The target is the divalent-cation tolerance protein CutA from a Saprospiraceae bacterium.

Target sequence: MEVLLIYVTCPSREVAESLGKAVVEQRLAACYNAWQIQSFYWWENATNQEDEWVILLKTRPELESPIESVLLASHPYEVPCILRWSAKVNQDYGEWIYRETKPGN

Starting nanobody, numbered sequentially along the chain: QVQLVETGGGLVQAGGSLRLSCATSGFTFSSSLMGWYRQAPGKERELVASITNKGFLIYADSVKGRFTISRDNAKNTISLEMNSLKPDDTAVYYCNIRRLKGNASNNWGQGTQVTVSS

This is the structural model for those sequences.
């Protein structure tokens, strides 16, 4: 059974949790996981290092576009990372994700 | 270069209201978080409310429904409207602007005392 994973980098725990909650509370995702990362990247011709936070959203494939719209409207970065891919999951977990992301649930 | 000046603190009875204001200068709002933090004696500074350049609002659970953050780009101000104040809201309140990506920085005001008597 396949689900959609969406990976988003954020500048702080509070931004990550607020974005994750906004998506889940709208039933656009069944859940999110969050964790802290160290980032190293190019920006305006210089390298930068900073701590960031990630959210990983788990949802049905059909909800990719509405989730991206919410994230782009809300995310404070000029160029936010919104990375997504399909994953196979165990049957019962996938059924739970699809159930929690049904309209009207 | 960035300057932040808080006003509006004071003494108020429980259930009362206050409006904090933060005058900002030397700052552009692109790719930034703007907001209010507070620090009570013996505690660490905590986020109260934040607003992004896109208008996304972030509130601490303890103030949700009672506090409202807003900004006025024409006046370069960030405001915190505090209603239904509780003694636990007693703290020094700090205005903050955090620039994101690249030239990242945190900029703090001097703080304004809010005291809520029971």

All structures and binding effects described here are computed predictions, not laboratory measurements.

What happens when the binder's CDR3 takes R98G, K101R and A104V? R98 hydrogen-bonds to the backbone of target P11, and A104 grazes E50. K101 lies against target Y41, W43 and Y77 and forms a salt bridge with E52.

Result: Predicted affinity decreases sharply, and the starting design remains the parent. With no reliable pose, the cause is uncertain, though glycine removes a side chain and may loosen the loop.

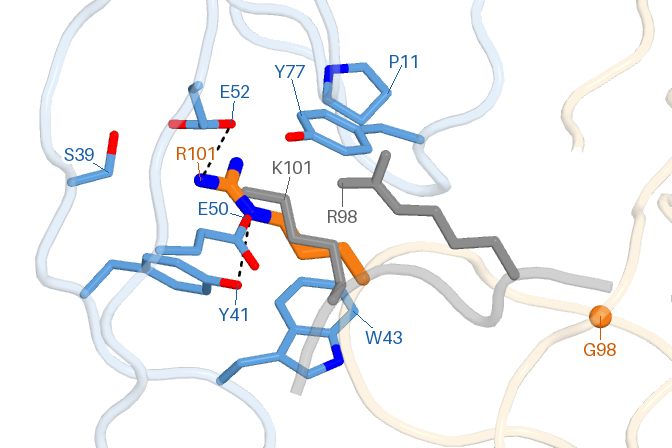
K101R and R98G near target P11, Y41, W43, E52 and Y77, with old side chains gray, new ones orange and target residues blue. These views use one predicted model apiece and draw its polar contacts as dashes; only those that persist from model to model count as bonds in the text.

How does the binder fare with T52I, F56W and G102N? In CDR2, T52 rests on target P76 and F56 on S18, L19 and S74. In CDR3, the G102 backbone hydrogen-bonds to target Y41.

Result: The mutant is predicted to be very harmful and cannot be placed with confidence. All three residues grow, so crowding is plausible.

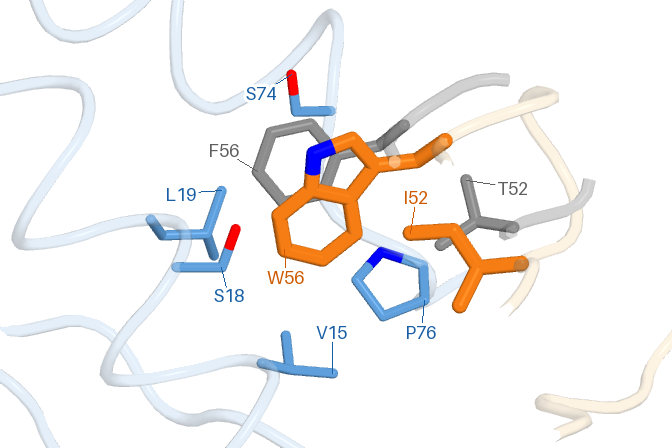
F56W and T52I beside target S18, L19, S74 and P76.

What do I58Y, R98K and G102D do? The binder's I58, in CDR2, packs against target V15 and S18, while R98 and G102 bond to P11 and Y41.

Result: They are predicted to impair binding severely, leaving no dependable pose. Tyrosine may be too bulky against the target helix, or the CDR3 loop may need glycine's flexibility.

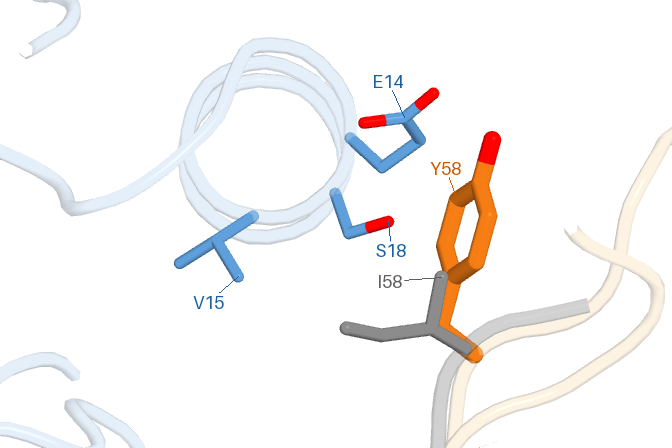
I58Y overlaid on the parent's pose, near target E14, V15 and S18.

What follows from S31L, T52N and K54L? The binder's S31, in CDR1, brushes target P76, Y77 and E78, and T52 sits on P76. K54, in CDR2, leans on target H75 and hydrogen-bonds to the backbone of L72 and H75.

Result: Predicted affinity decreases steeply, and the model settles on no pose. Leucine's side chain cannot donate hydrogen bonds as lysine's does, which may contribute.

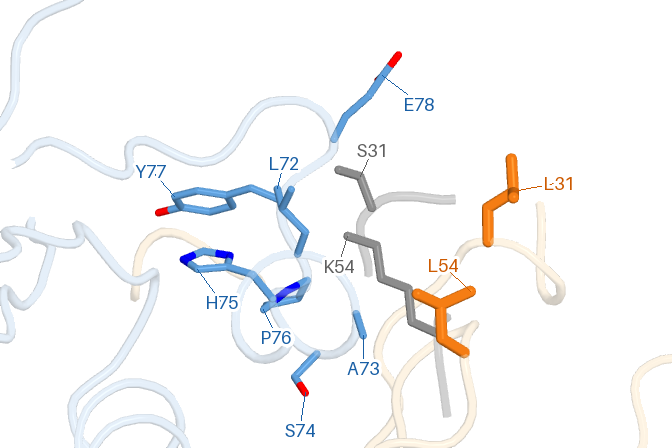
K54L and S31L overlaid on the parent's pose, along target L72 to E78.

What if K54L comes with F56L and L100I instead? The binder's K54 holds the backbone of target L72 and H75, F56 covers S18, L19 and S74, and L100, in CDR3, nestles against P11, P76 and Y77.

Result: This is predicted to diminish binding greatly, again without a trustworthy pose. Lost hydrogen bonds, a lost aromatic ring or altered branching could each be responsible.

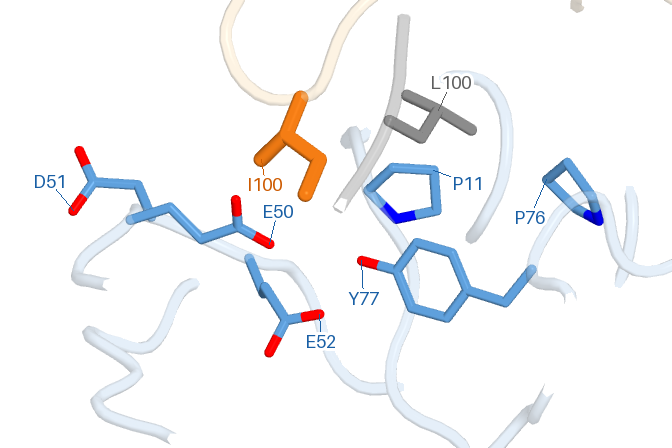
L100I overlaid on the parent's pose, near target P11, P76 and Y77.

How do S30T, S32Y and K101R affect the binder? Neither CDR1 serine touches the target steadily, while K101 contacts target Y41, W43, Y77 and E52.

Result: Predicted affinity increases, and this mutant becomes the parent. R101 keeps those contacts and adds a salt bridge to target E50, perhaps because its broad charged tip can span both glutamates. T30 and Y32 skim target E78 and P76. Binder S31 and T52 gain hydrogen bonds to the target backbone, though G102 loses its bond to Y41. K101R alone therefore seems unlikely to explain the first mutant's loss.

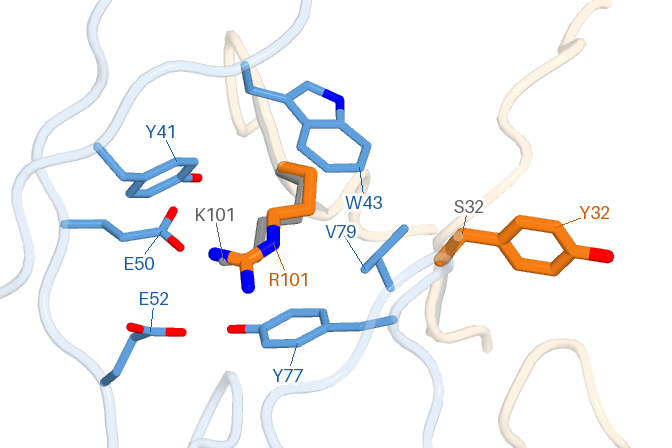
K101R and S32Y with target Y41, W43, E50, E52 and Y77.

What is the effect of I58V, L100I and A104Q? The binder's I58 now meets target E14, V15 and S18, L100 meets P11, P76 and Y77, and A104 lightly touches E50.

Result: The combination is predicted to be strongly harmful, with no credible pose. Valine may cover the helix less well, and L100I recurs from an earlier loss, but neither is isolated.

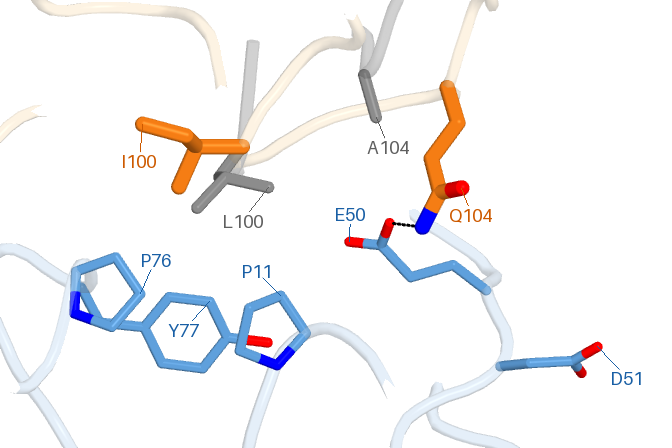
L100I and A104Q near target P11, E50, P76 and Y77.

How does the parent respond to S31E, K54I and I58L? Its S31 hydrogen-bonds to the backbone of target P76 and E78. K54 bonds to L72 and H75 and packs against A73 and H75, while I58 rests on E14, V15 and S18.

Result: Predicted affinity decreases drastically, and no pose is reliable. Another nonpolar replacement for K54 suggests that its hydrogen bonds matter, although the other substitutions could share the blame.

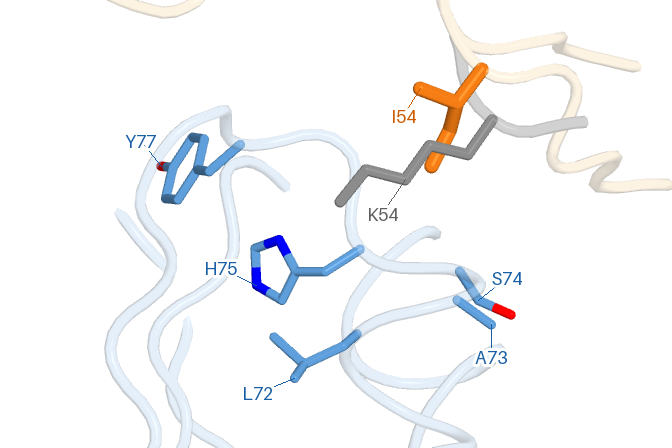
K54I beside target L72, A73, S74 and H75.

What comes of S31D, L100V and A104R? The binder's S31 bonds to the backbone of target P76 and E78, L100 lies on P11, P76 and Y77, and A104 just reaches E50.

Result: The mutant is predicted to boost binding and is carried forward. R104 packs against target P11 and E50, forms a salt bridge with E50, and hydrogen-bonds to Y77 and the D51 backbone. This network is a plausible source of the gain, even though binder R101 gives up E50. V100 keeps leucine's partners. D31 packs on target Y77 and E78 and retains the E78 backbone bond despite their like charges.

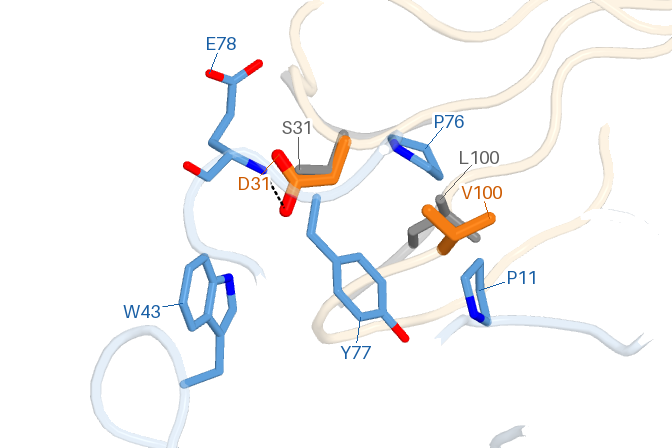
S31D and L100V with target P11, P76, Y77 and E78.

What happens with D31Y, I58H and R98W? The binder's D31 sits against target Y77 and E78, I58 against V15 and S18, and R98 bonds to the P11 backbone.

Result: These are predicted to impair binding heavily. The pose is unresolved, so a poor fit for the three new rings is only a guess.

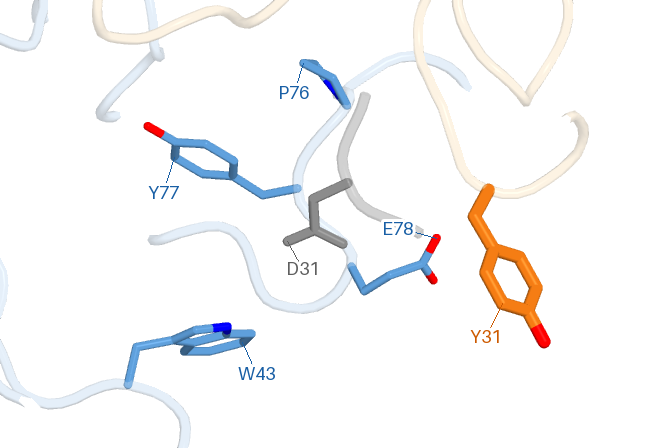
D31Y overlaid on the parent's pose, near target P76, Y77 and E78.

How about F56S, R98L and V100K? The binder's F56 spans target S18, L19, A22 and S74, R98 bonds to P11, and V100 touches P11, P76 and Y77.

Result: A large decrease in affinity is predicted, with no convincing pose. Serine would leave much of phenylalanine's patch uncovered, and lysine would bring charge into a largely nonpolar site.

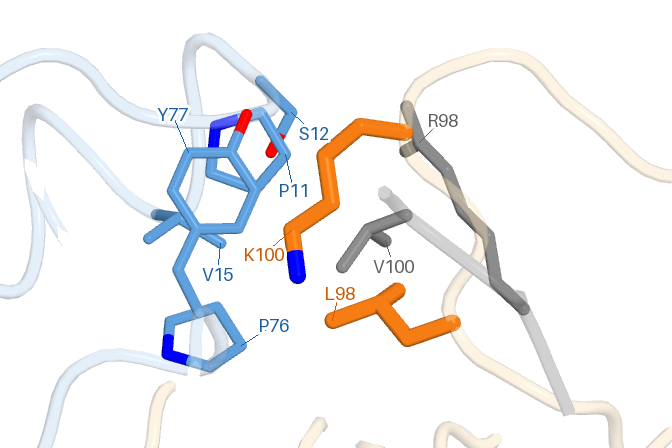
V100K and R98L overlaid on the parent's pose, near target P11, P76 and Y77.

What do D31S, L33P and V100I bring? In CDR1, the binder's D31 contacts target Y77 and E78, and L33 contacts V15 and P76. V100 lies among target P11, P76 and Y77.

Result: They are predicted to diminish binding severely, and the pose is uncertain. Serine served at position 31 in earlier parents, so suspicion falls on proline distorting the backbone or isoleucine fitting poorly.

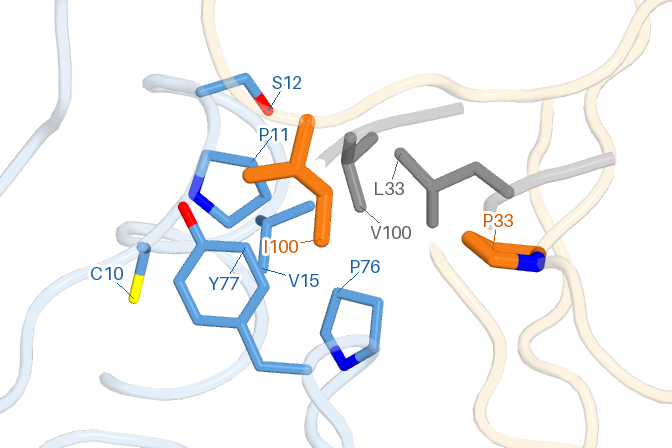
V100I and L33P overlaid on the parent's pose, near target P11, V15, P76 and Y77.

Where do F29Y, L57K and R99K lead? The binder's F29, in CDR1, and L57, in CDR2, have no stable target partners. R99, in CDR3, forms a salt bridge with target E44.

Result: The mutant is predicted to improve binding and becomes the parent. None of the new residues touches the target consistently. The E44 bridge disappears, as do binder R101's bridge to E52 and R104's contacts with P11 and Y77. The contacts do not explain this gain.

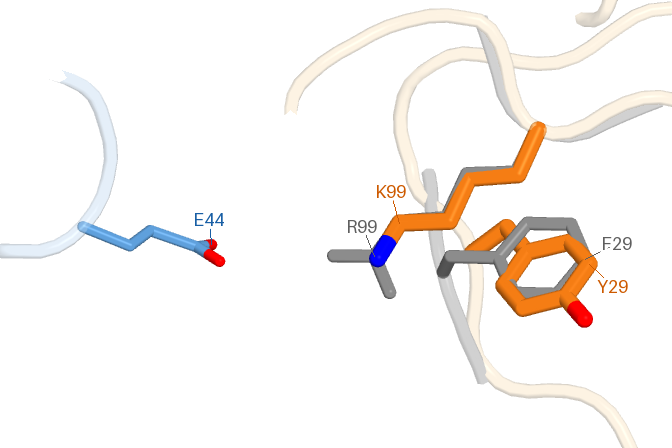
R99K and F29Y, with target E44.

What is the outcome of M34E, R98E and S105T? The binder's R98 now forms a salt bridge with target E14, while M34 in CDR1 and S105 in CDR3 make no lasting contact.

Result: They are predicted to be helpful, and all three are kept. None contacts the target steadily, but binder R104 regains P11 and Y77, possibly through a shift in the loop. Arginine at 98 thus appears dispensable, so its removal alone is a weak explanation for earlier losses.

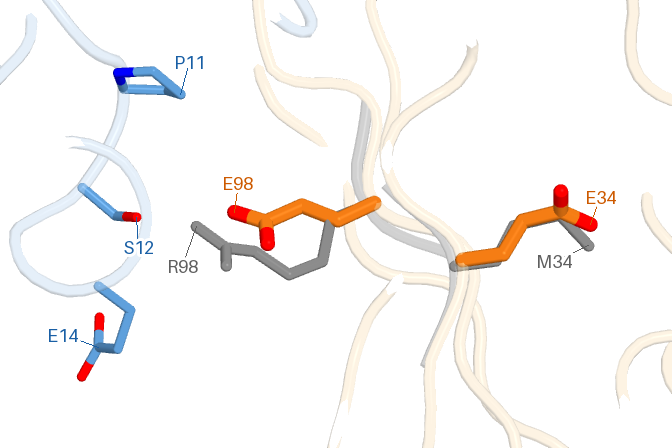
R98E and M34E near target P11, S12 and E14.

How does the binder handle D31K, L33Y and R104E? D31 contacts target Y77 and E78, and L33 packs against V15 and P76. R104 engages target P11, E50, D51 and Y77.

Result: Predicted affinity decreases greatly, so the parent stays. K31 instead pairs with target E44, Y33 merely grazes S12, and E104 has no steady partner. Repulsion from target E50 and D51 and the loss of leucine's packing are both plausible causes.

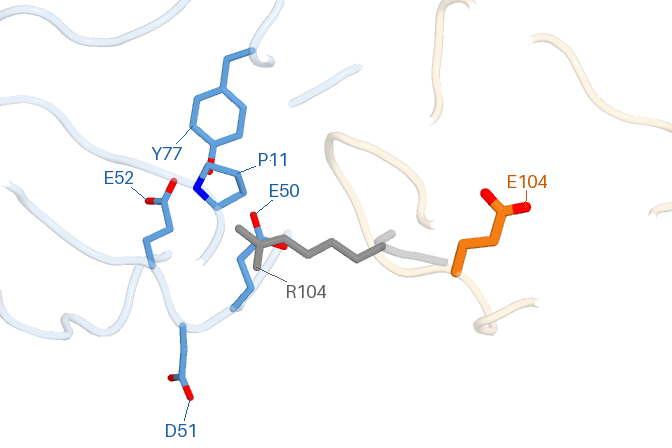
R104E near target P11, E50, D51 and Y77.

What do R101L, G102L and N103Q do in CDR3? The binder's R101 lies against target Y41, W43 and Y77, while the backbones of G102 and N103 hydrogen-bond to Y41 and N48.

Result: They are predicted to be harmful, though less so than the other losing mutants. L101 keeps only target Y77, L102 packs on W43 and moves its backbone bond to E50, and Q103 barely reaches N48 and E50. Leucine probably covers the aromatic cluster less well than a long cationic side chain.

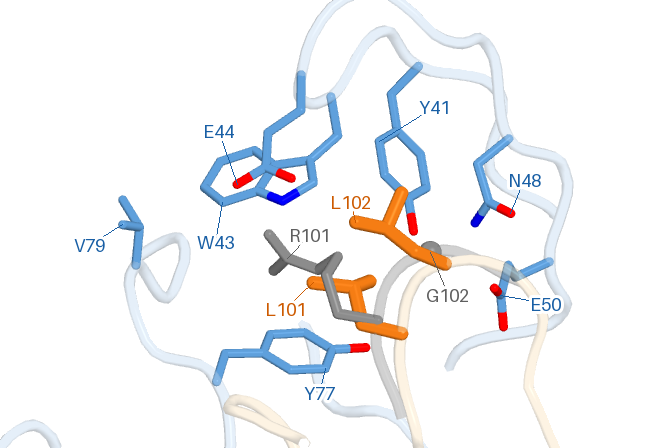
G102L and R101L among target Y41, W43, E50 and Y77.

The best design overall is the parent that emerges from M34E, R98E and S105T. It also carries F29Y, S30T, S31D, S32Y, L57K, R99K, L100V, K101R and A104R, and is predicted to bind far better than the start, with a confident interface.

Final sequence: QVQLVETGGGLVQAGGSLRLSCATSGFTYTDYLEGWYRQAPGKERELVASITNKGFKIYADSVKGRFTISRDNAKNTISLEMNSLKPDDTAVYYCNIEKVRGNRTNNWGQGTQVTVSS

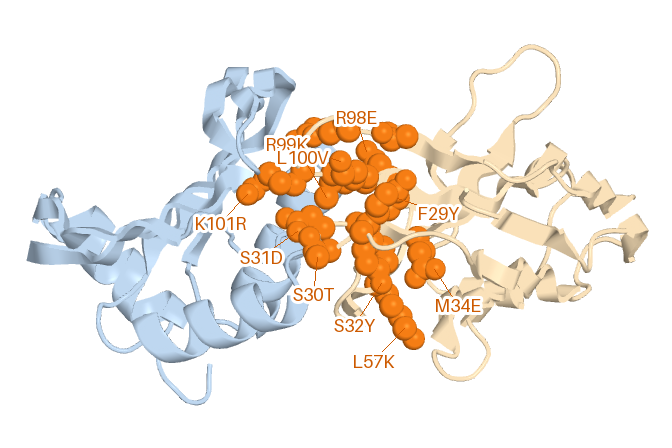
The final complex, with the target pale blue, the binder pale orange and side chains that differ from the start as orange spheres.

The predictions favor a binder that grips the target's loop around P76 and the neighboring helix. Binder K54 hydrogen-bonds to the backbone of L72, H75 and Y77, supported along that stretch by the small polar residues D31, T52 and N53. Binder L33, F56 and I58 supply nonpolar packing across target V15, S18, L19 and A22. In CDR3, the predictions favor valine or leucine at 100 against target P11 and Y77, arginine at 101 across Y41, W43 and Y77, glycine at 102, and arginine at 104 beside E50 and D51.

They disfavor mutants with a nonpolar residue at 54, replacements at 33, 52, 56 or 58, isoleucine or lysine at 100, or an acid at 104. Because every substitution comes in a group, these preferences are inferences rather than isolated effects.